# A minibinder on the strand edge of a YlmC/YmxH sporulation protein

The starting design is a 74-residue minibinder with one strand and four helices, set against a YlmC/YmxH family sporulation protein from Eubacteriales, or possibly one domain of it. All structures and binding outcomes here are computed predictions, not measurements.

Target sequence: MRFWELSNKDVINCKNGHRLGCVGDLEIDVCKLCITDFYVPTGGKYCGCLGKKSEYKIPVGAVIRIGVDSILVDIDEKKCLVK

Starting binder: MSEIVRIPFGSISEEEFEELRRAYPDATRHIARLLASGNREEARREIARLRRELPPEEQALLVILIIAEAQLSR

This is the structural model for those sequences.
């Protein structure tokens, strides 16, 4: 699987079936040489405020499976939502 | 010391990734295998060698591709 294909996959929370969106940013630890988190933008939940940037910060350890069309995660969305 | 970097991965086009992979095909694959097998110290040494050969703007992106392939490809 090519790495760039991850940006086209839907991130789905297996706890509730919510489609969170696609991977936006990655967070890496350069000293540990690992991806620690990835960010999924919420797409501007507030009407008329597309400039507002809320997002889910998802630890890589919460990933259950990376499939053909989706990335399944197991998260508590309220704890992962950041602004 | 710990250095955390946030990279705008989702805004990078498929063509940009493929250009980078074509430029360093054997090195990126070798280092990704080292990370996947747990040879973290050796992977760090190989990444350091590769970064000395790279333009500054490509260094961070290549490191991310290597790490991501090691962690997310399996």
């Amino acid at each position: 699987m090519r790495f760039w294909e991850l940006s086209n996959k839907d991130v789905i929370n297996c706890k509730n079936g919510h489609r969170l969106g696609c991977v936006g940013d990655l967070e890496i630890d350069v000293c540990k040489l690992c991806i620690t988190d990835f960010y999924v933008p919420t797409g501007g939940k507030y009407c008329g405020c597309l400039g507002k940037k809320s997002e889910y910060k998802i630890p890589v350890g919460a990933v259950i499976r990376i499939g053909v069309d989706s990335i399944l995660v197991d998260i508590d969305e309220k704890k992962c939502l950041v602004k | 010391m710990s250095e955390i970097v946030r990279i705008p991965f989702g805004s990078i086009s498929e063509e940009e990734f493929e250009e980078l992979r074509r430029a360093y095909p054997d090195a990126t694959r070798h280092i990704a295998r080292l990370l996947a097998s747990g040879n973290r110290e050796e992977a760090r040494r190989e990444i350091a060698r590769l970064r000395r050969e790279l333009p500054p703007e490509e260094q961070a992106l290549l490191v991310i591709l290597i790490i991501a392939e090691a962690q997310l490809s399996r």

Target residues are always labelled as such; the rest are the binder's. The binder's strand and flanking loops pair backbone to backbone with target Gly24, Leu26, Ile28 and Val30. Phe9 and the first helix gather around target Phe3 and Trp4, while the fourth helix reaches from target Leu33, Cys34 and Ile35 across to target Phe3. Each variant is built on the best design so far, the reference, and compared with it.

## The paired strand and the fourth helix

The first variant combines I4L, where Ile4 lies against target Glu27 and Asp29, with I64M, where Ile64 touches target Ile28. The pair is predicted to be neutral for binding and is not kept. Leu4 has the same neighbours, Met64 adds target Phe3, and Ile67 picks up target Ile28, so extra contact need not mean improvement.

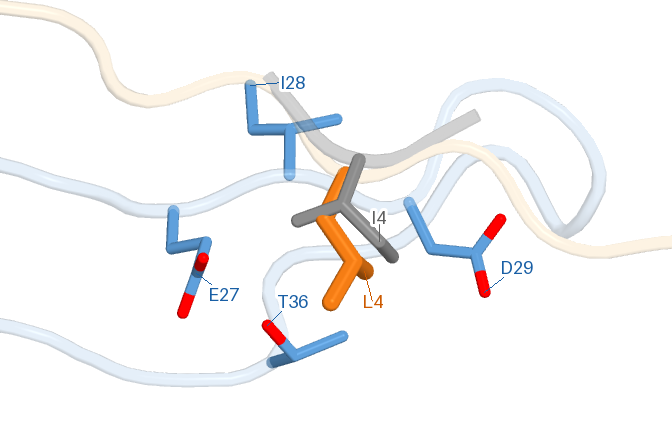
I4L beside target Glu27, Ile28 and Asp29, with the old side chain gray, the new one orange and target residues blue. Each close-up shows one of several predicted models, with close polar atoms joined by dashes; the description keeps to bonds found in a majority of the models.

E14A trims a glutamate resting on target Trp4, and I67R replaces an isoleucine covering target Leu33, Cys34 and Ile35. Our model suggests that they severely hinder recognition of the target. No reliable pose emerges. Burying a charge in that nonpolar patch is a likely cause, though the alanine may contribute.

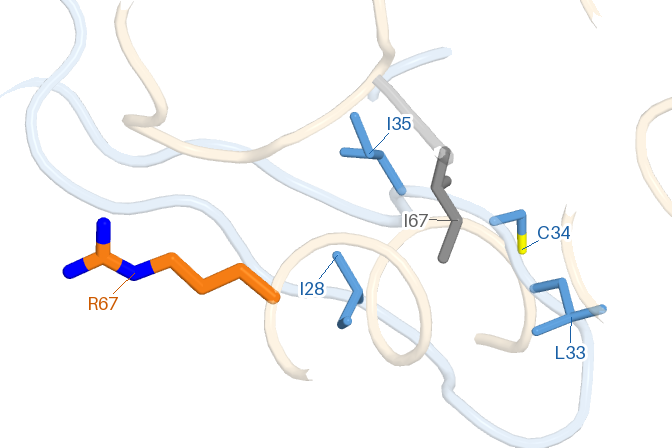
I67R laid onto the reference pose, near target Ile28, Leu33, Cys34 and Ile35.

Within the strand, I4V shortens the side chain over target Glu27 and Asp29, and P8M replaces a proline that grazes target Gly24 and Asp25. Against the target, this variant is predicted to perform far worse than the reference. Its placement is uncertain, so contacts offer no explanation; perhaps the proline holds the strand's end in shape.

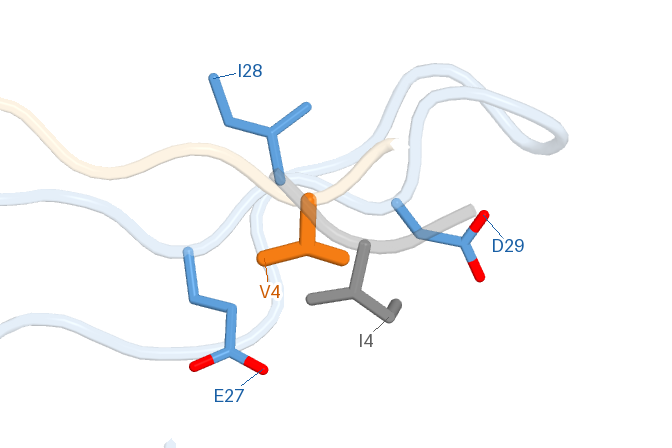
I4V beside target Glu27, Ile28 and Asp29.

Next come V5S, R6V, G10V and A43L. Val5 pairs with target Ile28 and touches target Val30, while Arg6 forms salt bridges with target Asp25 and Glu55. Gly10 bonds to the backbone of target Gly24, and Ala43 just reaches target Leu33. The set is computed to be strongly unfavorable for binding, with no dependable pose. Lost charge pairing, lost packing or a crowded loop could each be responsible.

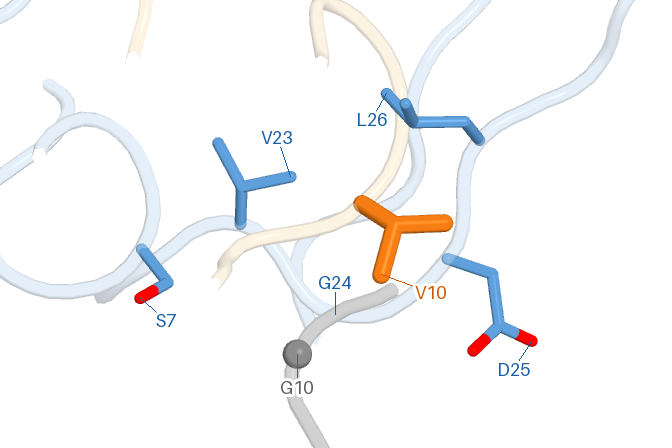
G10V laid onto the reference pose, near target Ser7 and Val23 through Leu26.

M1I changes a residue that skims target Cys31, and I67Y puts a ring where isoleucine meets target Leu33 through Ile35. Our model suggests that these edits hinder recognition, and it cannot place the binder with confidence. Taken with the arginine result, this hints that position 67 prefers a compact nonpolar group, although neither edit is tested alone.

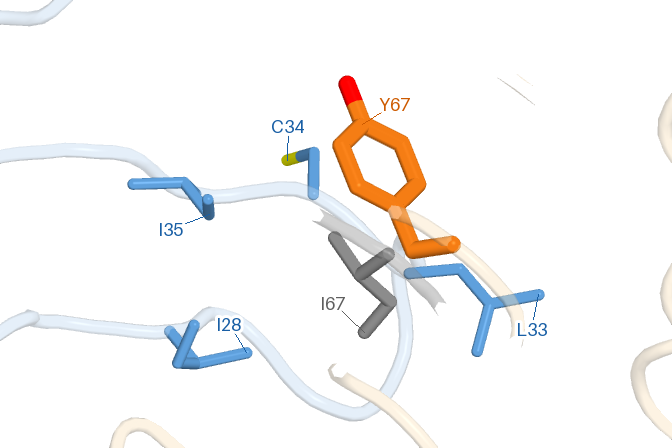
I67Y with target Ile28, Leu33, Cys34 and Ile35.

L65I and E69T alter fourth-helix positions with little hold on the target: Leu65 has no lasting contact, and Glu69 only brushes target Phe3. The variant is predicted to perform on par with the reference, which stays. Neither new residue engages the target, which probably explains the tolerance.

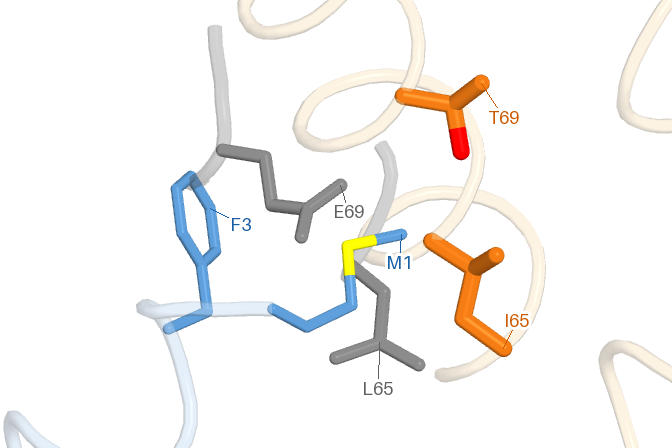
L65I and E69T with target Met1 and Phe3.

S2N, V5F and I7K run along the paired edge, where Ser2 hydrogen-bonds to target Asp29, Val5 pairs with target Ile28, and Ile7 pairs with target Leu26. Together they are predicted to be highly unfavorable for binding. No convincing complex forms. Positions 5 and 7 share a face of the strand, which may have little room for a ring or a charge.

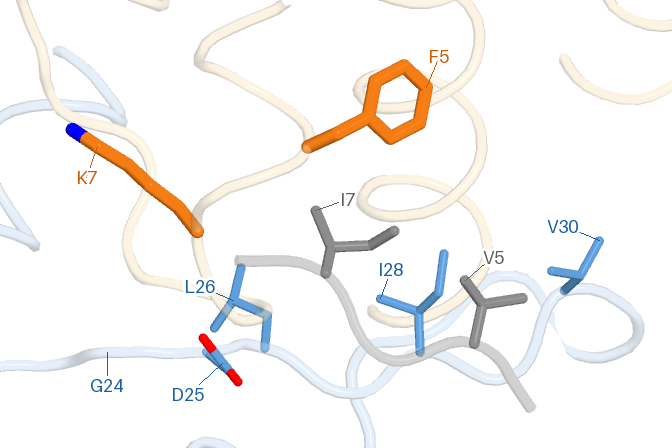
V5F and I7K laid onto the reference pose, near target Leu26, Ile28 and Val30.

## Around target Phe3, Trp4 and Val30

I7V, F9M, F17L and L72F redistribute hydrophobic bulk. Ile7 pairs with target Leu26, and Phe9 sits among target Phe3, Trp4, Leu6, Ser7, Val23 and Leu26. Phe17 touches target Phe3 and Trp4, and Leu72 meets target Phe3 and Leu6. Our model suggests that the combination enhances recognition, and it becomes the reference.

Val7 and Leu17 keep their predecessors' contacts. Met9 covers less, retaining target Trp4, Ser7 and Leu26, while Phe72 reaches target Phe3, Ile35 and Ile66. Gly10 and Arg40 lose hydrogen bonds to the target backbone. An aromatic ring may be better placed at 72 than at 9 or 17, but no single edit can take the credit.

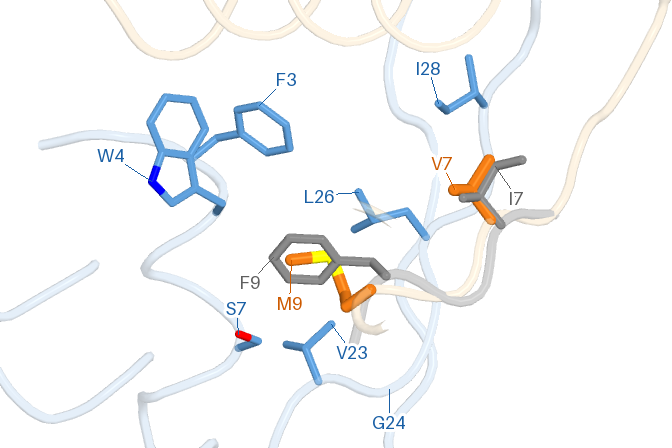
F9M and I7V among target Phe3, Trp4, Ser7, Leu26 and Ile28.

E3V changes a residue whose backbone bonds to target Val30, and A68G removes a methyl group lying on target Phe3. This variant is predicted to perform better than the reference, and both edits carry forward. Val3 keeps the backbone bond and nestles against target Val30 and Cys31, a plausible home for a small hydrophobe. Gly68 hardly meets target Phe3 but may let the helix settle differently, since Glu69 gains a salt bridge to target Arg2.

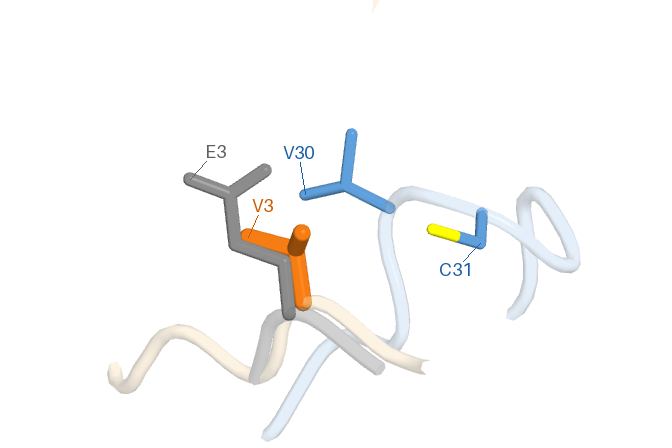
E3V beside target Val30 and Cys31.

V5N, E18Q and L35E alter side chains that rest on target Val30, Trp4 and Leu33, respectively. They are computed to be very unfavorable for binding, and the pose becomes uncertain. Two of them put polar groups against aliphatic partners, which probably costs hydration with little in return.

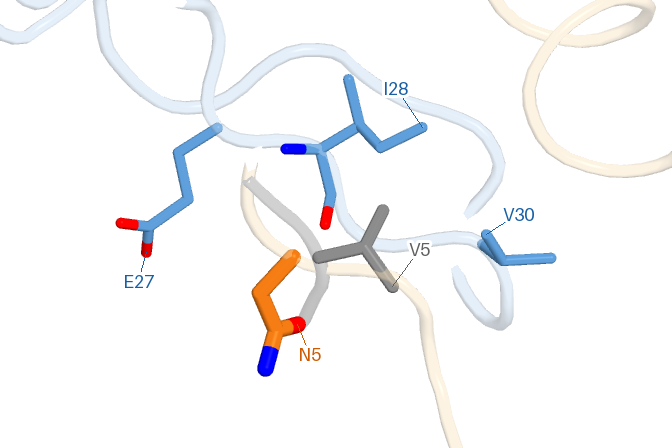
V5N with target Glu27, Ile28 and Val30.

## The end of the fourth helix and the strand's salt bridges

Q71A removes a glutamine that lies against target Cys34 and Ile35 and hydrogen-bonds to the latter's backbone. Our model suggests that this edit alone greatly hinders recognition. Ala71 has no persistent contact, and the distant Leu17 and Glu18 lose target Phe3 and Trp4, respectively. The amide likely anchors the helix in a way a methyl cannot.

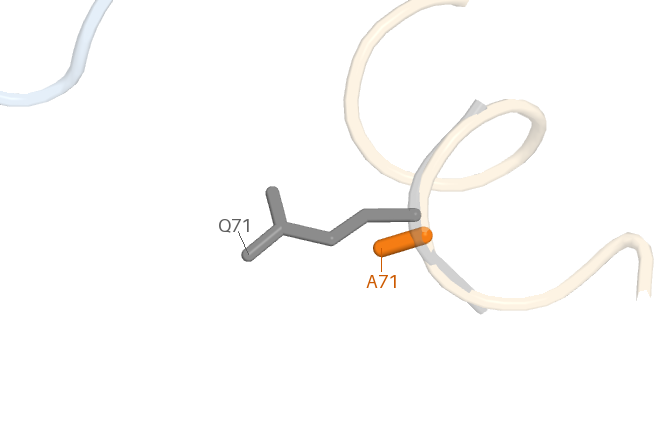
Q71A, with the reference binder laid onto the variant's pose.

F72W enlarges a ring that now sits among target Phe3, Leu6, Ile35, Phe38 and Ile66. The variant is expected to perform worse than the reference. Trp72 reaches target Val60 but gives up target Phe38 and Ile66, and Glu69 loses its bridge to target Arg2. The indole seems too large to seat as phenylalanine does.

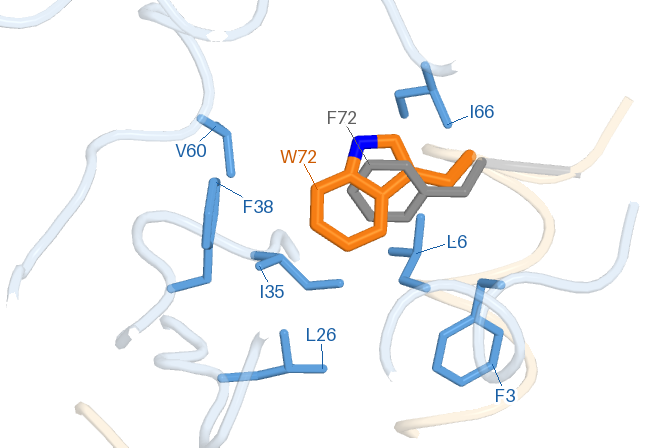
F72W among target Phe3, Leu6, Ile35, Phe38, Val60 and Ile66.

R74Q neutralizes the last side chain, which only grazes target Met1. The edit is predicted to be favorable for binding and joins the reference. Gln74 makes no stable contact, so the contacts do not explain the gain. Less positive charge near target Arg2 is one possibility.

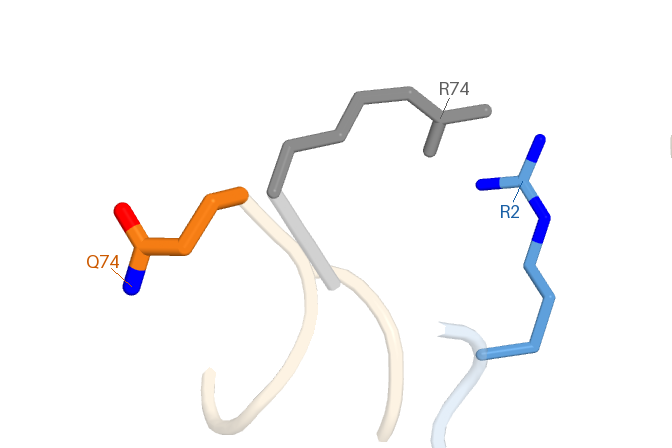
R74Q with target Arg2.

R6M replaces the arginine that bridges target Asp25 and Glu55 and leans on target Tyr39, while L17G removes a leucine touching target Phe3 and Trp4. Our model suggests that the pair sharply hinders recognition. Met6 lies against target Leu26, Glu27 and Tyr39 with no salt bridges, and Gly17 scarcely reaches target Trp4. Both losses could matter, and glycine may also loosen the first helix.

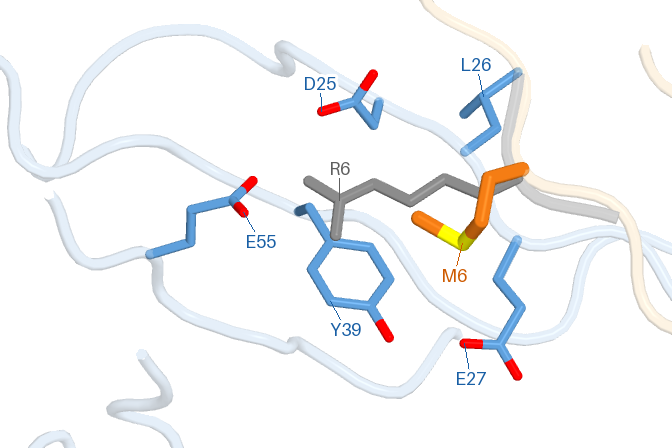
R6M with target Asp25, Leu26, Glu27, Tyr39 and Glu55.

F72Y adds a hydroxyl to the ring enclosed by target Phe3, Leu6, Ile35, Phe38, Val60 and Ile66. This variant is predicted to perform worse than the reference. Tyr72 finds no steady partner, and contacts shift elsewhere along the interface. As with tryptophan, the pocket appears to disfavor added size and polarity.

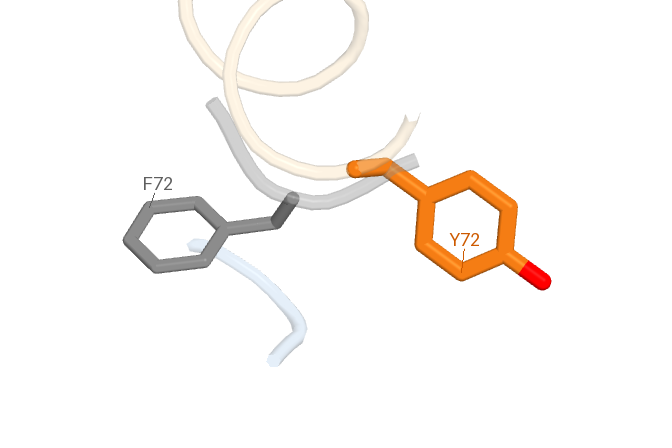
F72Y, with the reference binder laid onto the variant's pose.

## The loops and the patch around target Leu33

I12L changes a loop residue that skims target Leu26, I47L one resting on target Leu33, and S73G one that brushes target Met1 and Arg2. The set is computed to be favorable for binding and becomes the reference. Leu12 now meets target Phe3, and Glu69 gains both packing and a hydrogen bond to the backbone there. Leu47 eases off target Leu33, and Gly73 stays marginal. Closer enclosure of target Phe3 may be the benefit, though the edits cannot be separated.

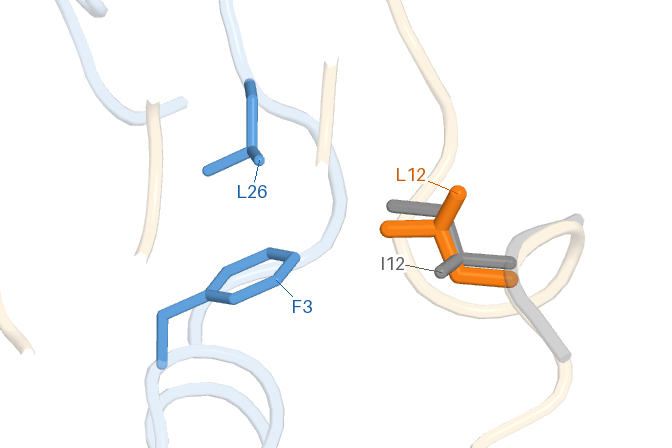
I12L with target Phe3 and Leu26.

I4F, V5P and L35I change the isoleucine over target Glu27 and Asp29, the valine paired with target Ile28, and the leucine on target Leu33. Our model suggests that they hinder recognition. Ile35 holds its contact, but Phe4 only grazes target Ile28. Pro5 keeps a backbone bond yet leaves target Val30, as does the backbone of Val3. Proline has no amide hydrogen and may fray this end of the strand.

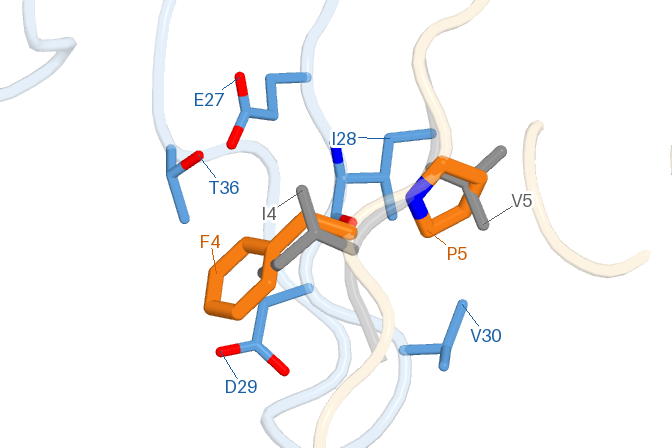
V5P and I4F along target Glu27 through Val30.

L17D, R40K, R44W and Q74S come together. Leu17 covers target Phe3 and Trp4, Arg40 lies on target Lys32, Arg44 bonds to the backbone of target Cys31, and Gln74 now touches target Met1. The variant is predicted to perform far worse than the reference.

Asp17 gains a salt bridge to target Arg2, Lys40 bonds to the backbone of target Lys32, and Trp44 covers target Val30, Cys31 and Leu33, while Ser74 sits free. However, position 17 loses target Phe3, and Met9 and Glu18 both leave target Trp4. Putting a charge beside those rings may outweigh the additions.

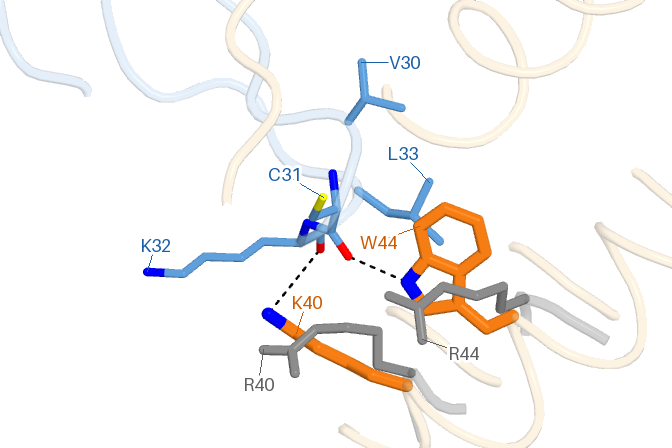
R44W and R40K beside target Val30, Cys31, Lys32 and Leu33.

## The whole interface

The best design overall carries E3V, I7V, F9M, I12L, F17L, I47L, A68G, L72F, S73G and R74Q. It is predicted to bind far better than the starting design, and its interface is modelled with confidence.

Final binder: MSVIVRVPMGSLSEEELEELRRAYPDATRHIARLLASGNREEARRELARLRRELPPEEQALLVILIIGEAQFGQ

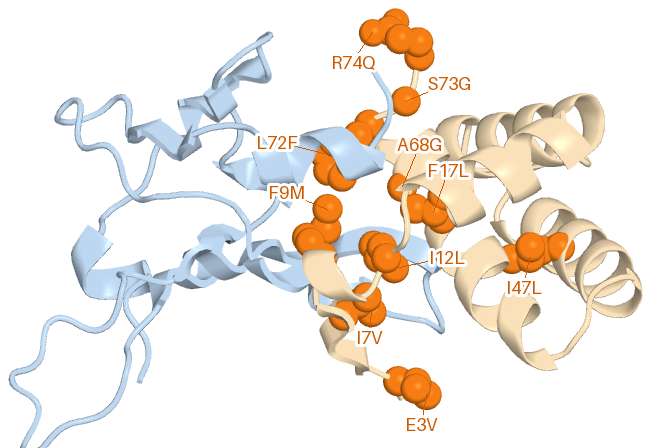
The final complex, with the target pale blue, the binder pale orange and side chains that differ from the start as orange spheres.

The predictions favor a binder that pairs its backbone along target Gly24 to Val30, with compact branched hydrophobes at 3, 5 and 7 and an arginine at 6 facing target Asp25 and Glu55. Around target Phe3 and Trp4, they favor nonpolar side chains such as Met9, Leu12 and Leu17, with Glu69 reaching target Arg2. Aliphatic residues at 35 and 67 suit target Leu33. These preferences come from combined edits, so each is tentative.

The clearest evidence is on the fourth helix, where single edits favor glutamine at 71, bonded to the backbone of target Ile35, and phenylalanine over tryptophan or tyrosine at 72. Just beyond, neutral glutamine is preferred to arginine at 74. The predictions argue against polar, bulky or proline residues at 5, charges at 7, 17, 35 or 67, and trading the packing on target Phe3 and Trp4 for new contacts elsewhere.